Q: The target is the plasmid stabilization protein ParE from Pseudomonadaceae.

Target sequence: MLTIALTDKAQSDLEGIHEYYATICGSVVANRIVIDVLGELESLRTFSGLGRRSEFPGVRELVLGRYPYAAPYRVKGDQVQVLRVLHHSMDR

Starting nanobody, numbered sequentially: QVQLQESGGGLVQAGGSLRLSCAVSGSDDSIEVMDWYRQAPGKQRELVASLFLNLLRLYADSVKGRFTITRDNAKNTVYLQMNSLKPEDTAVYYCHALFDDDSSDDGEEDYWGQGTQVTVSS

Predicted structure:
């Protein structure tokens, strides 16, 4: 299995997601959503080719199925580097 | 059965550092969140740091930039590195684990350590 690493920007994106849902739905719901998002990212440990190719060389994008987010990532050595976790409404 | 045991607390001068350890025994792959909480005398217990699935780290605003939560899977141990300690960090610190309840019964299962005292003198 590959190792997953979050860049500082991806970490910040996820913190923002948690804060957003904690504000509108409470921390229990926010925790569940973040756990679910991280669970989808963990599939890249086994299936690092799941994401579609992006316009940037060496960067793929995982479109999350359960929540309106996409995660650009790259594989470097035995590590999957998640670069961002971005909302689909920003589109592109 | 999951058991959590904290260690590493003690007395330290303001500006100093401590590293708390939480040894996890009886654990399995169902642990989703590992947390550190703290409770100062006369106050409610508050969340200090969380580690989601060994990937995402969240911190209370009061400790951001000073505290770091990490996990060593080989030792099955969670750490809280506390730097630049202030007298207001004085509290009993608790390790907490949240499990994915595999839907058999309702409710989430959580486990608490017994706590370790941290005292920061001015």
């Amino acid at each position: 299995m590959l190792t997953i690493a979050l860049t500082d920007k991806a970490q910040s994106d996820l913190e923002g997601i948690h804060e957003y849902y904690a504000t509108i739905c409470g921390s229990v719901v926010a925790n569940r959503i973040v756990i679910d998002v991280l669970g989808e990212l963990e599939s890249l440990r086994t299936f690092s080719g799941l994401g579609r190719r992006s316009e940037f060389p060496g960067v793929r994008e995982l479109v999350l199925g359960r929540y309106p987010y996409a995660a650009p990532y790259r594989v470097k050595g035995d590590q999957v580097q998640v670069l961002r976790v971005l909302h689909h409404s920003m589109d592109r | 059965q999951v058991q959590l045991q904290e260690s590493g607390g003690g007395l330290v001068q303001a500006g100093g550092s401590l590293r708390l350890s939480c040894a996890v025994s009886g654990s399995d792959d169902s642990i989703e969140v590992m947390d550190w909480y703290r409770q100062a005398p006369g106050k409610q217990r508050e969340l200090v740091a969380s580690l989601f699935l060994n990937l995402l780290r969240l911190y209370a605003d009061s400790v951001k930039g000073r505290f770091t939560i990490t996990r060593d899977n080989a030792k099955n141990t969670v750490y809280l590195q506390m730097n630049s300690l202030k007298p207001e960090d004085t509290a009993v610190y608790y390790c907490h684990a949240l499990f994915d309840d595999d839907s058999s019964d309702d409710g989430e299962e959580d486990y608490w350590g017994q706590g370790t005292q941290v005292t920061v003198s001015s």

A: The structures and effects here are all computational, so each outcome is a prediction and none comes from an assay.

Q: The first mutant combines Phe52Met, Leu56Ile and Leu58Ile in the nanobody's CDR2. What happens?

A: It is predicted to destabilize the complex severely. In the starting design, our baseline, Phe52 lies against ParE's Asn31, Val34, Ile35 and Leu38. Leu56 meets the target's Gln11 and Leu14, and Leu58 its Glu15 and His18. The mutant has no reliable placement on ParE. All three replacements are hydrophobic, which suggests that shape matters too, though their effects can't be separated.

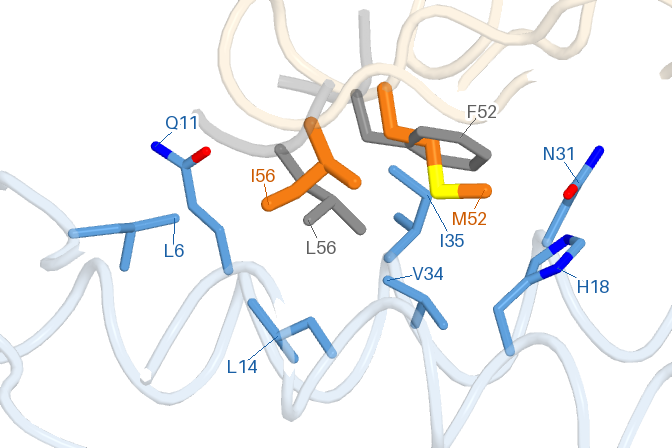
Phe52Met and Leu56Ile near ParE's Gln11, Leu14, Val34 and Ile35, with old side chains gray, new ones orange and target residues blue. Here and below, any dashes link polar atoms that lie close in one sampled model; only those that persist from model to model count as bonds in the text.

Q: What about Leu56Tyr alone?

A: Again, strong destabilization is predicted. Leu56 fits against ParE's helical residues Gln11 and Leu14, while with tyrosine the binding arrangement becomes uncertain. A long, rigid ring with a polar tip may be more than this spot can accommodate.

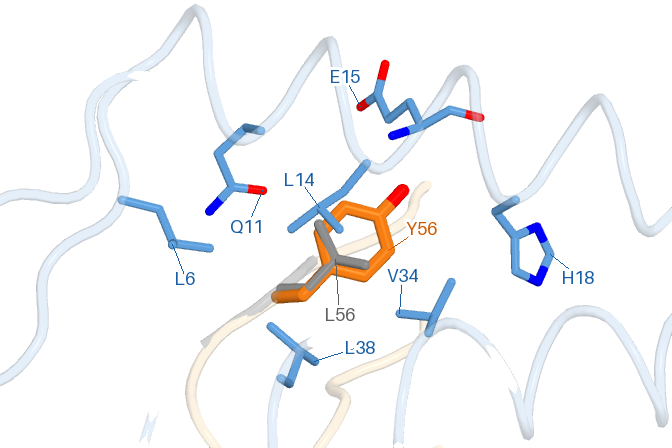
Leu56Tyr with ParE's Gln11, Leu14, Glu15 and His18.

Q: How does the neighboring CDR2 substitution, Leu55Phe, fare?

A: It is predicted to destabilize the complex. Leu55 bridges ParE's Ile4, on a strand, and Leu38 and Glu42, on a helix. With phenylalanine, no dependable pose emerges. The side chain is still nonpolar, so the likely trouble is fitting a broad, flat ring between those elements.

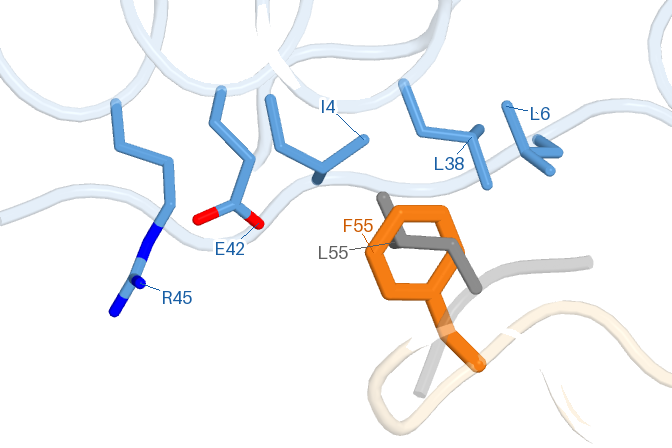
Leu55Phe with ParE's Ile4, Leu6, Leu38 and Glu42.

Q: And Val33Ile, in CDR1?

A: This one is predicted to stabilize the complex. Val33 touches only ParE's Ile35, whereas isoleucine keeps that contact and reaches Asn31 too. The binder's Phe52 also picks up the target's His18. One extra carbon probably fills spare room while preserving valine's branching. This mutant becomes the baseline.

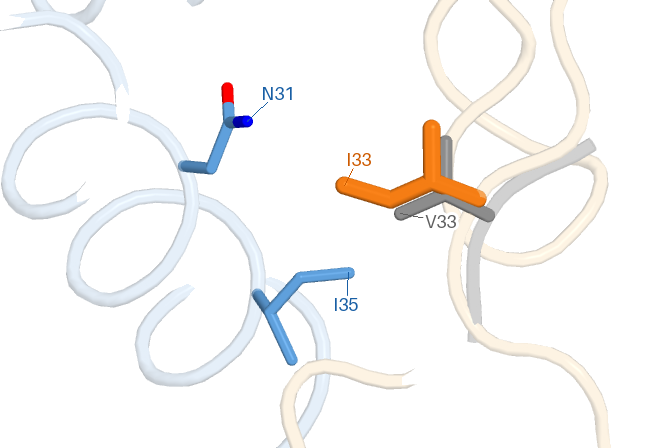
Val33Ile with ParE's Asn31 and Ile35.

Q: What do Leu53Ile and Leu56Pro in CDR2 do together with Asp100Met in CDR3?

A: They are predicted to destabilize the complex greatly. In the baseline, Leu53 covers ParE's Ile35 and Leu38, Leu56 meets its Gln11 and Leu14, and Asp100 only grazes its Arg32. The mutant can't be placed with confidence. Proline restricts the backbone and lacks leucine's reach, making it a plausible cause, but the other substitutions may contribute.

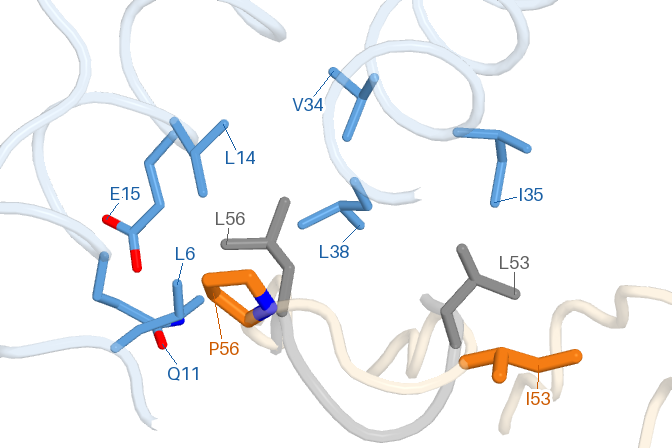
Leu56Pro and Leu53Ile, overlaid on the baseline's pose, with ParE's Gln11, Leu14, Ile35 and Leu38.

Q: Does Glu32Leu, in CDR1, change anything?

A: Predicted stability stays about the same. Both side chains rest on ParE's Ile35, while the binder's Phe52 trades the target's His18 for Leu38. Glu32 pairs with ParE's Arg32 in the starting design, but not in this baseline, so its carbon chain may be doing a job that leucine can match. The baseline keeps Glu32.

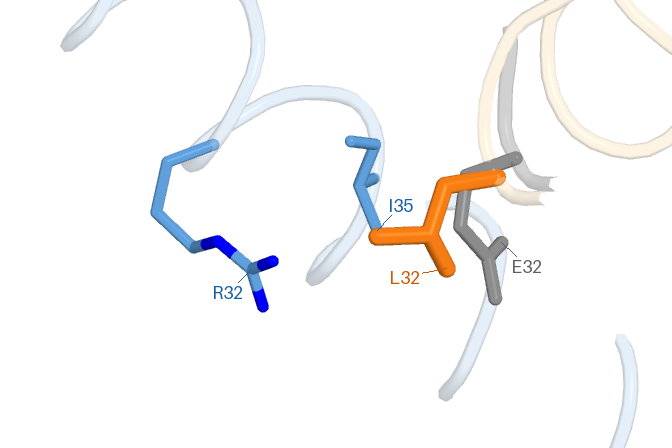
Glu32Leu with ParE's Arg32 and Ile35.

Q: What is the result for Leu55Asn?

A: A large destabilization is predicted. Leucine's contacts with ParE's Ile4, Leu38 and Glu42 give way to an unresolved pose. Asparagine has a similar outline, but its amide is costly to bury among nonpolar groups. Taken with the phenylalanine result, this suggests that the position needs both hydrophobicity and a suitable shape.

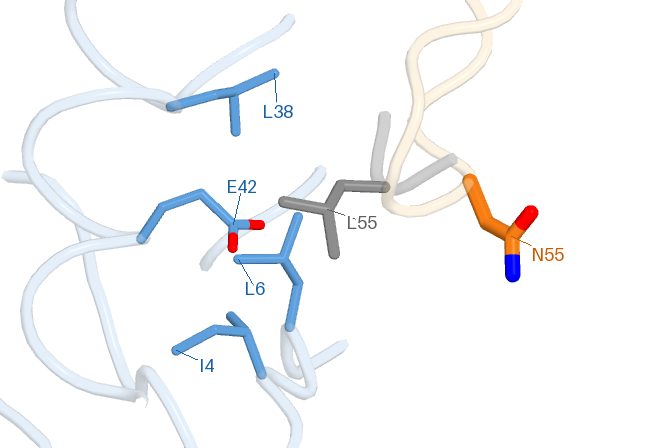
Leu55Asn with ParE's Ile4, Leu38 and Glu42.

Q: Suppose the binder's ring is swapped, with Phe52His?

A: That is predicted to destabilize the complex. Phe52 sits against ParE's His18, Asn31, Val34 and Ile35. Histidine keeps Val34 and Ile35 and forms a hydrogen bond to Asn31, but loses His18. The new bond apparently doesn't make up for a smaller, more polar ring.

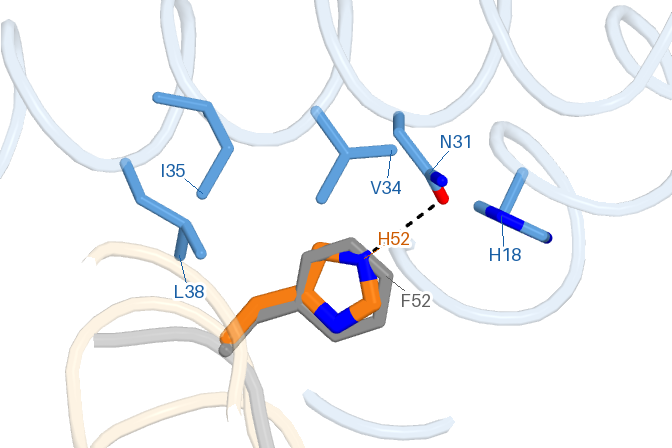
Phe52His with ParE's His18, Asn31, Val34 and Ile35.

Q: How about Asp102Pro, in CDR3?

A: It makes little difference to predicted stability. Neither residue has a lasting contact with ParE, which may be why removing a charge and stiffening the loop are tolerated here. The baseline stands.

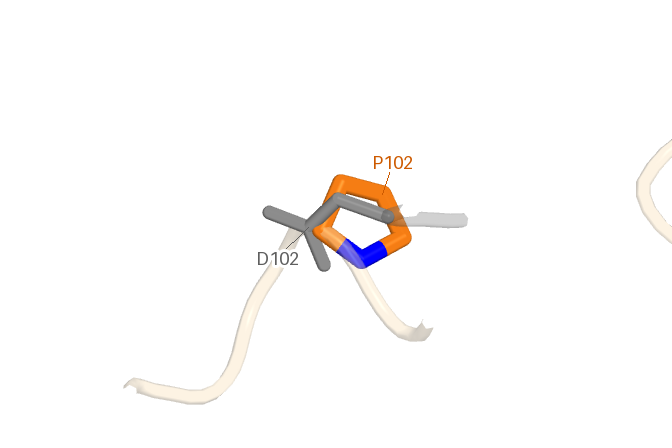
Asp102Pro, with no target residue close enough to show.

Q: The next mutant has Ser30Arg in CDR1, plus Glu108Ser and Asp110Gly in CDR3. What is its effect?

A: The combination is predicted to stabilize the complex. Ser30 has no steady partner, but the long, positive arginine forms a salt bridge with ParE's Glu42. Binder positions 108 and 110 make no consistent contact before or after, although Glu108 pairs with the target's Arg32 in the starting design. The new bridge is an attractive explanation, yet removing two negative charges could also matter. All three substitutions enter the baseline.

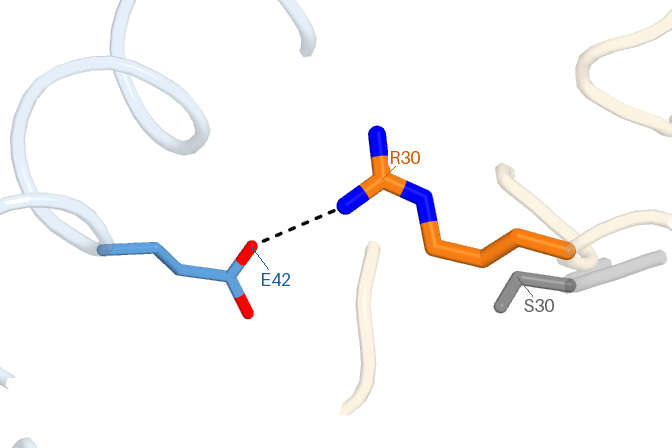
Ser30Arg with ParE's Glu42.

Q: What if Ser103Asp adds a negative charge to CDR3?

A: The complex is predicted to be about as stable as before. Serine and aspartate both lack a regular partner on ParE, so the charge probably just faces solvent. The substitution isn't kept.

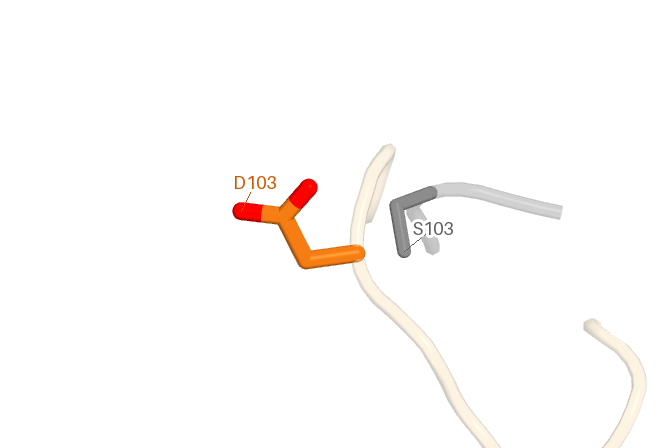
Ser103Asp, with no target residue near enough to draw.

Q: And Arg30Lys, Phe52Thr and Ser104Arg together, one in each CDR?

A: They are predicted to destabilize the complex sharply. Lys30 preserves the salt bridge to ParE's Glu42, and binder position 104 makes no steady contact either way. Thr52, however, meets only the target's Ile35 and Leu38, giving up phenylalanine's contacts with His18, Asn31 and Val34. That makes it the main suspect, though this mutant can't establish the cause.

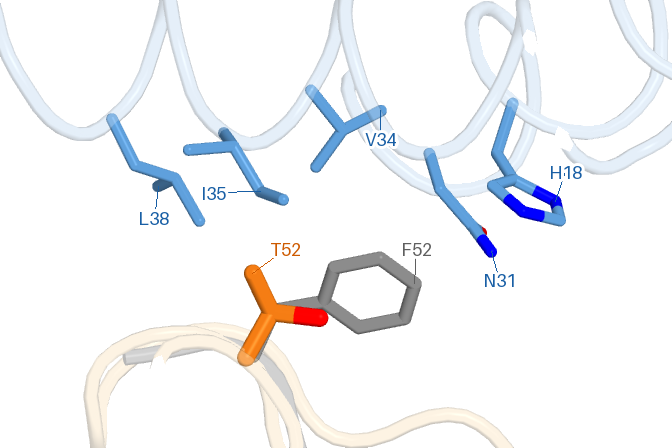
Phe52Thr with ParE's His18, Asn31, Val34, Ile35 and Leu38.

Q: What does Asp105Pro do in CDR3?

A: Predicted stability is essentially unchanged. As at binder position 102, neither aspartate nor proline engages ParE consistently, so this stretch seems to contribute little directly. Asp105 stays.

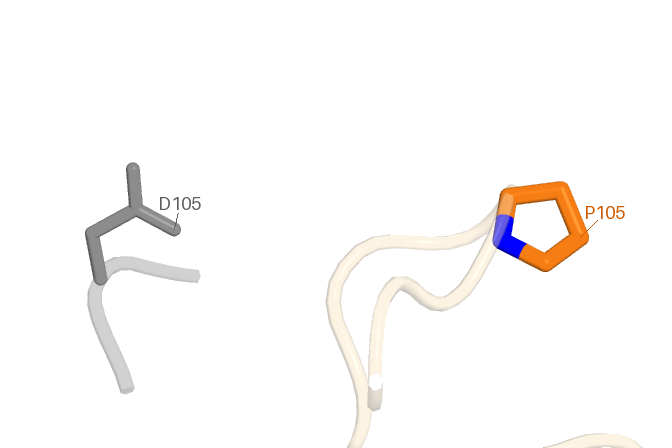
Asp105Pro, with the old binder overlaid on the new pose and no target residue close enough to show.

Q: What about Phe52Thr by itself?

A: Alone, it is predicted to destabilize the complex greatly. Threonine again touches ParE's Ile35 and Leu38 while missing His18, Asn31 and Val34. This substitution is therefore enough to account for a loss like the triple mutant's. A short, partly polar side chain probably can't cover the surface that the phenyl ring spans.

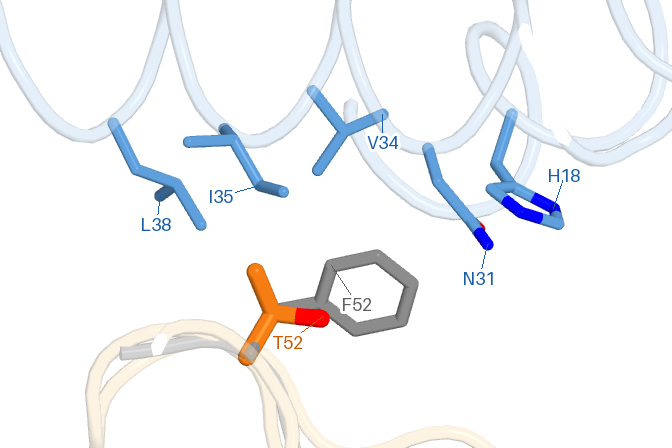
Phe52Thr on its own, with ParE's His18, Asn31, Val34 and Ile35.

Q: How does Leu58Ser, in CDR2, compare with the baseline?

A: Destabilization is predicted. Leu58 lies against ParE's Glu15 and His18, and serine holds on to neither. Polar residues still offer carbon chains and ring faces for packing, and serine is probably too short to reach them.

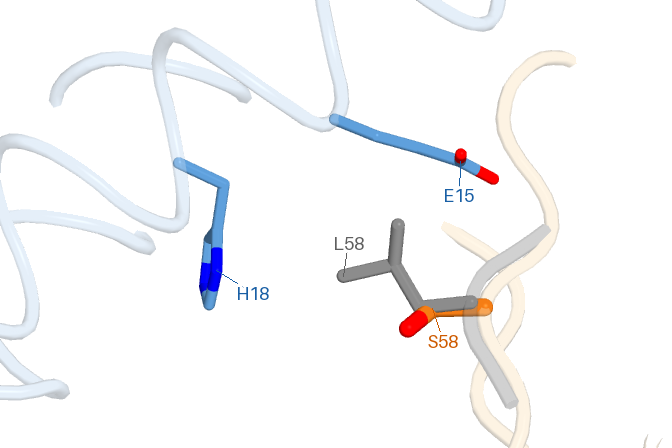
Leu58Ser with ParE's Glu15 and His18.

Q: What happens with Leu55Asn now that the baseline carries Arg30, Ser108 and Gly110?

A: It is still predicted to destabilize the complex severely. Leucine's packing with ParE's Ile4, Leu38 and Glu42 is again replaced by an uncertain pose. The baseline's added salt bridge apparently can't offset a polar group at this largely nonpolar site.

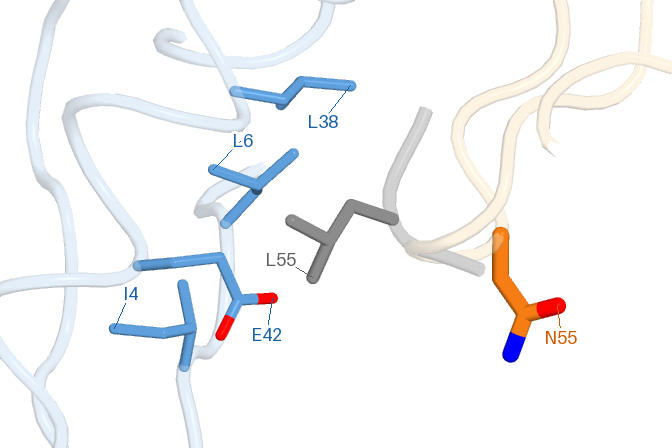
Leu55Asn in the Arg30-containing binder, with ParE's Ile4, Leu6, Leu38 and Glu42.

Q: And the CDR2 combination Phe52Tyr, Leu53Ala and Arg57Met?

A: The prediction is a major destabilization. Tyr52 keeps the ring's contacts and adds hydrogen bonds to ParE's His18 and Asn31. Ala53 retains the target's Leu38 but loses Ile35. Arg57 brushes ParE's Gln11 and Glu15, and methionine only Gln11. The binder's Arg30 also loses its bridge to Glu42. Those losses may outweigh the new bonds, but no single substitution can be blamed, and tyrosine's own effect remains unknown.

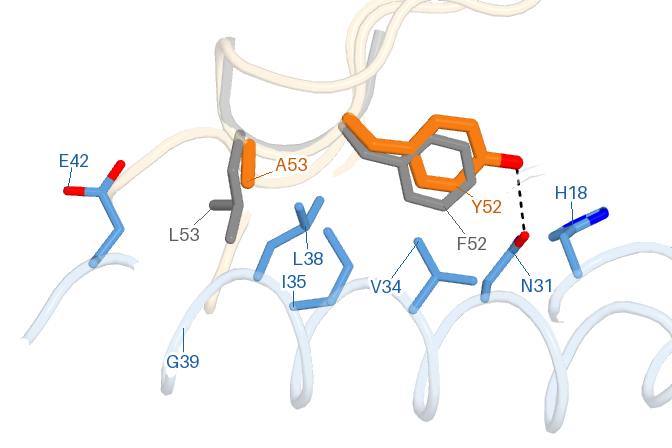
Phe52Tyr and Leu53Ala with ParE's His18, Asn31, Ile35 and Leu38.

Q: What does an aromatic ring do in CDR1, with Glu32Phe?

A: It is predicted to destabilize the complex. Glutamate and phenylalanine both rest on ParE's Ile35, so the contacts don't explain the difference. Since leucine is tolerated here in an earlier baseline, the ring's bulk is a likelier cause than the lost charge.

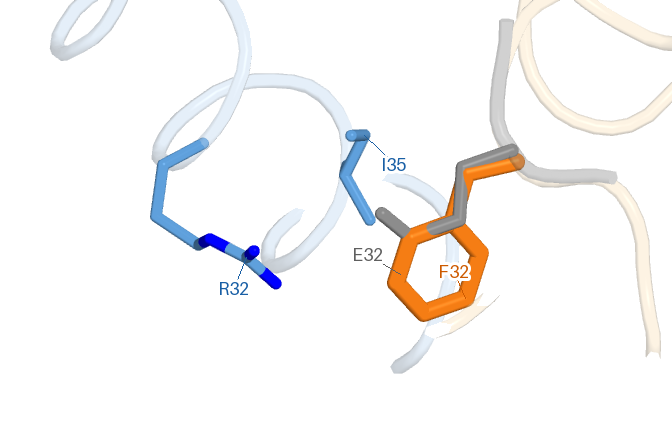
Glu32Phe with ParE's Arg32 and Ile35.

Q: And Met34Asp, also in the binder's CDR1?

A: This mutant is predicted to stabilize the complex and becomes the baseline. Neither methionine nor aspartate contacts ParE steadily, so no direct interaction accounts for the gain. An indirect effect on loop position is possible, but speculative.

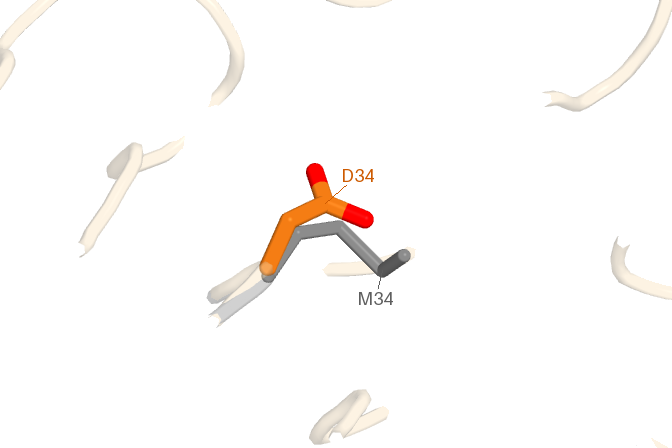
Met34Asp, with no target residue close enough to draw.

Q: Which design comes out best overall?

A: The one carrying Ser30Arg, Val33Ile, Met34Asp, Glu108Ser and Asp110Gly. It is predicted to form a far more stable complex than the starting design, with a confidently modelled interface.

Final sequence: QVQLQESGGGLVQAGGSLRLSCAVSGSDDRIEIDDWYRQAPGKQRELVASLFLNLLRLYADSVKGRFTITRDNAKNTVYLQMNSLKPEDTAVYYCHALFDDDSSDDGSEGYWGQGTQVTVSS

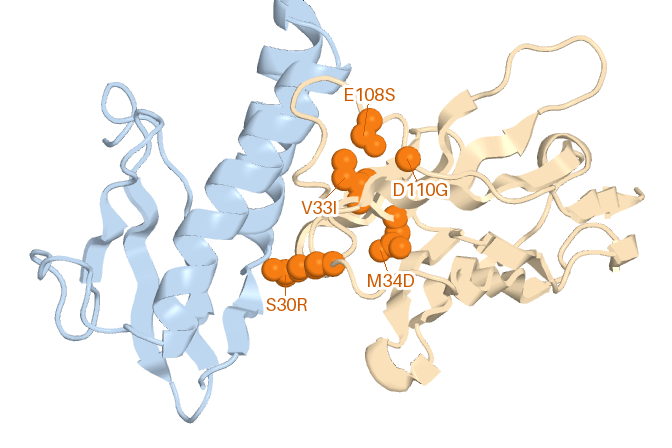
The whole final complex, with ParE pale blue, the nanobody pale orange and side chains that differ from the start as orange spheres.

Q: What does this target want from a binder?

A: The predictions favor a closely fitted hydrophobic CDR2. Binder position 52 prefers phenylalanine to histidine or threonine, and in the final model its ring sits against ParE's Asn31 and Val34. Leucines supply the remaining CDR2 packing: Leu53 on the target's Ile35 and Leu38, Leu55 on Ile4, Leu38 and Glu42, Leu56 on Gln11 and Leu14, and Leu58 on Glu15 and His18. Leu53 is only changed in combinations, so its importance is less certain. The binder's Arg57 adds a backbone hydrogen bond to ParE's Gln11.

In CDR1, they favor isoleucine at 33, against ParE's Asn31 and Ile35, and a long positive residue at 30, facing Glu42, although that gain is never isolated. Position 32 accepts leucine or glutamate, which pairs with the target's Arg32 again in the final model. Asp34 is favored for reasons the contacts don't reveal, while single substitutions at CDR3 positions 102, 103 and 105 matter little.

The predictions argue against bulky rings at binder positions 32, 55 and 56, a polar amide at 55, short polar side chains at 52 and 58, and giving up close packing for an extra hydrogen bond.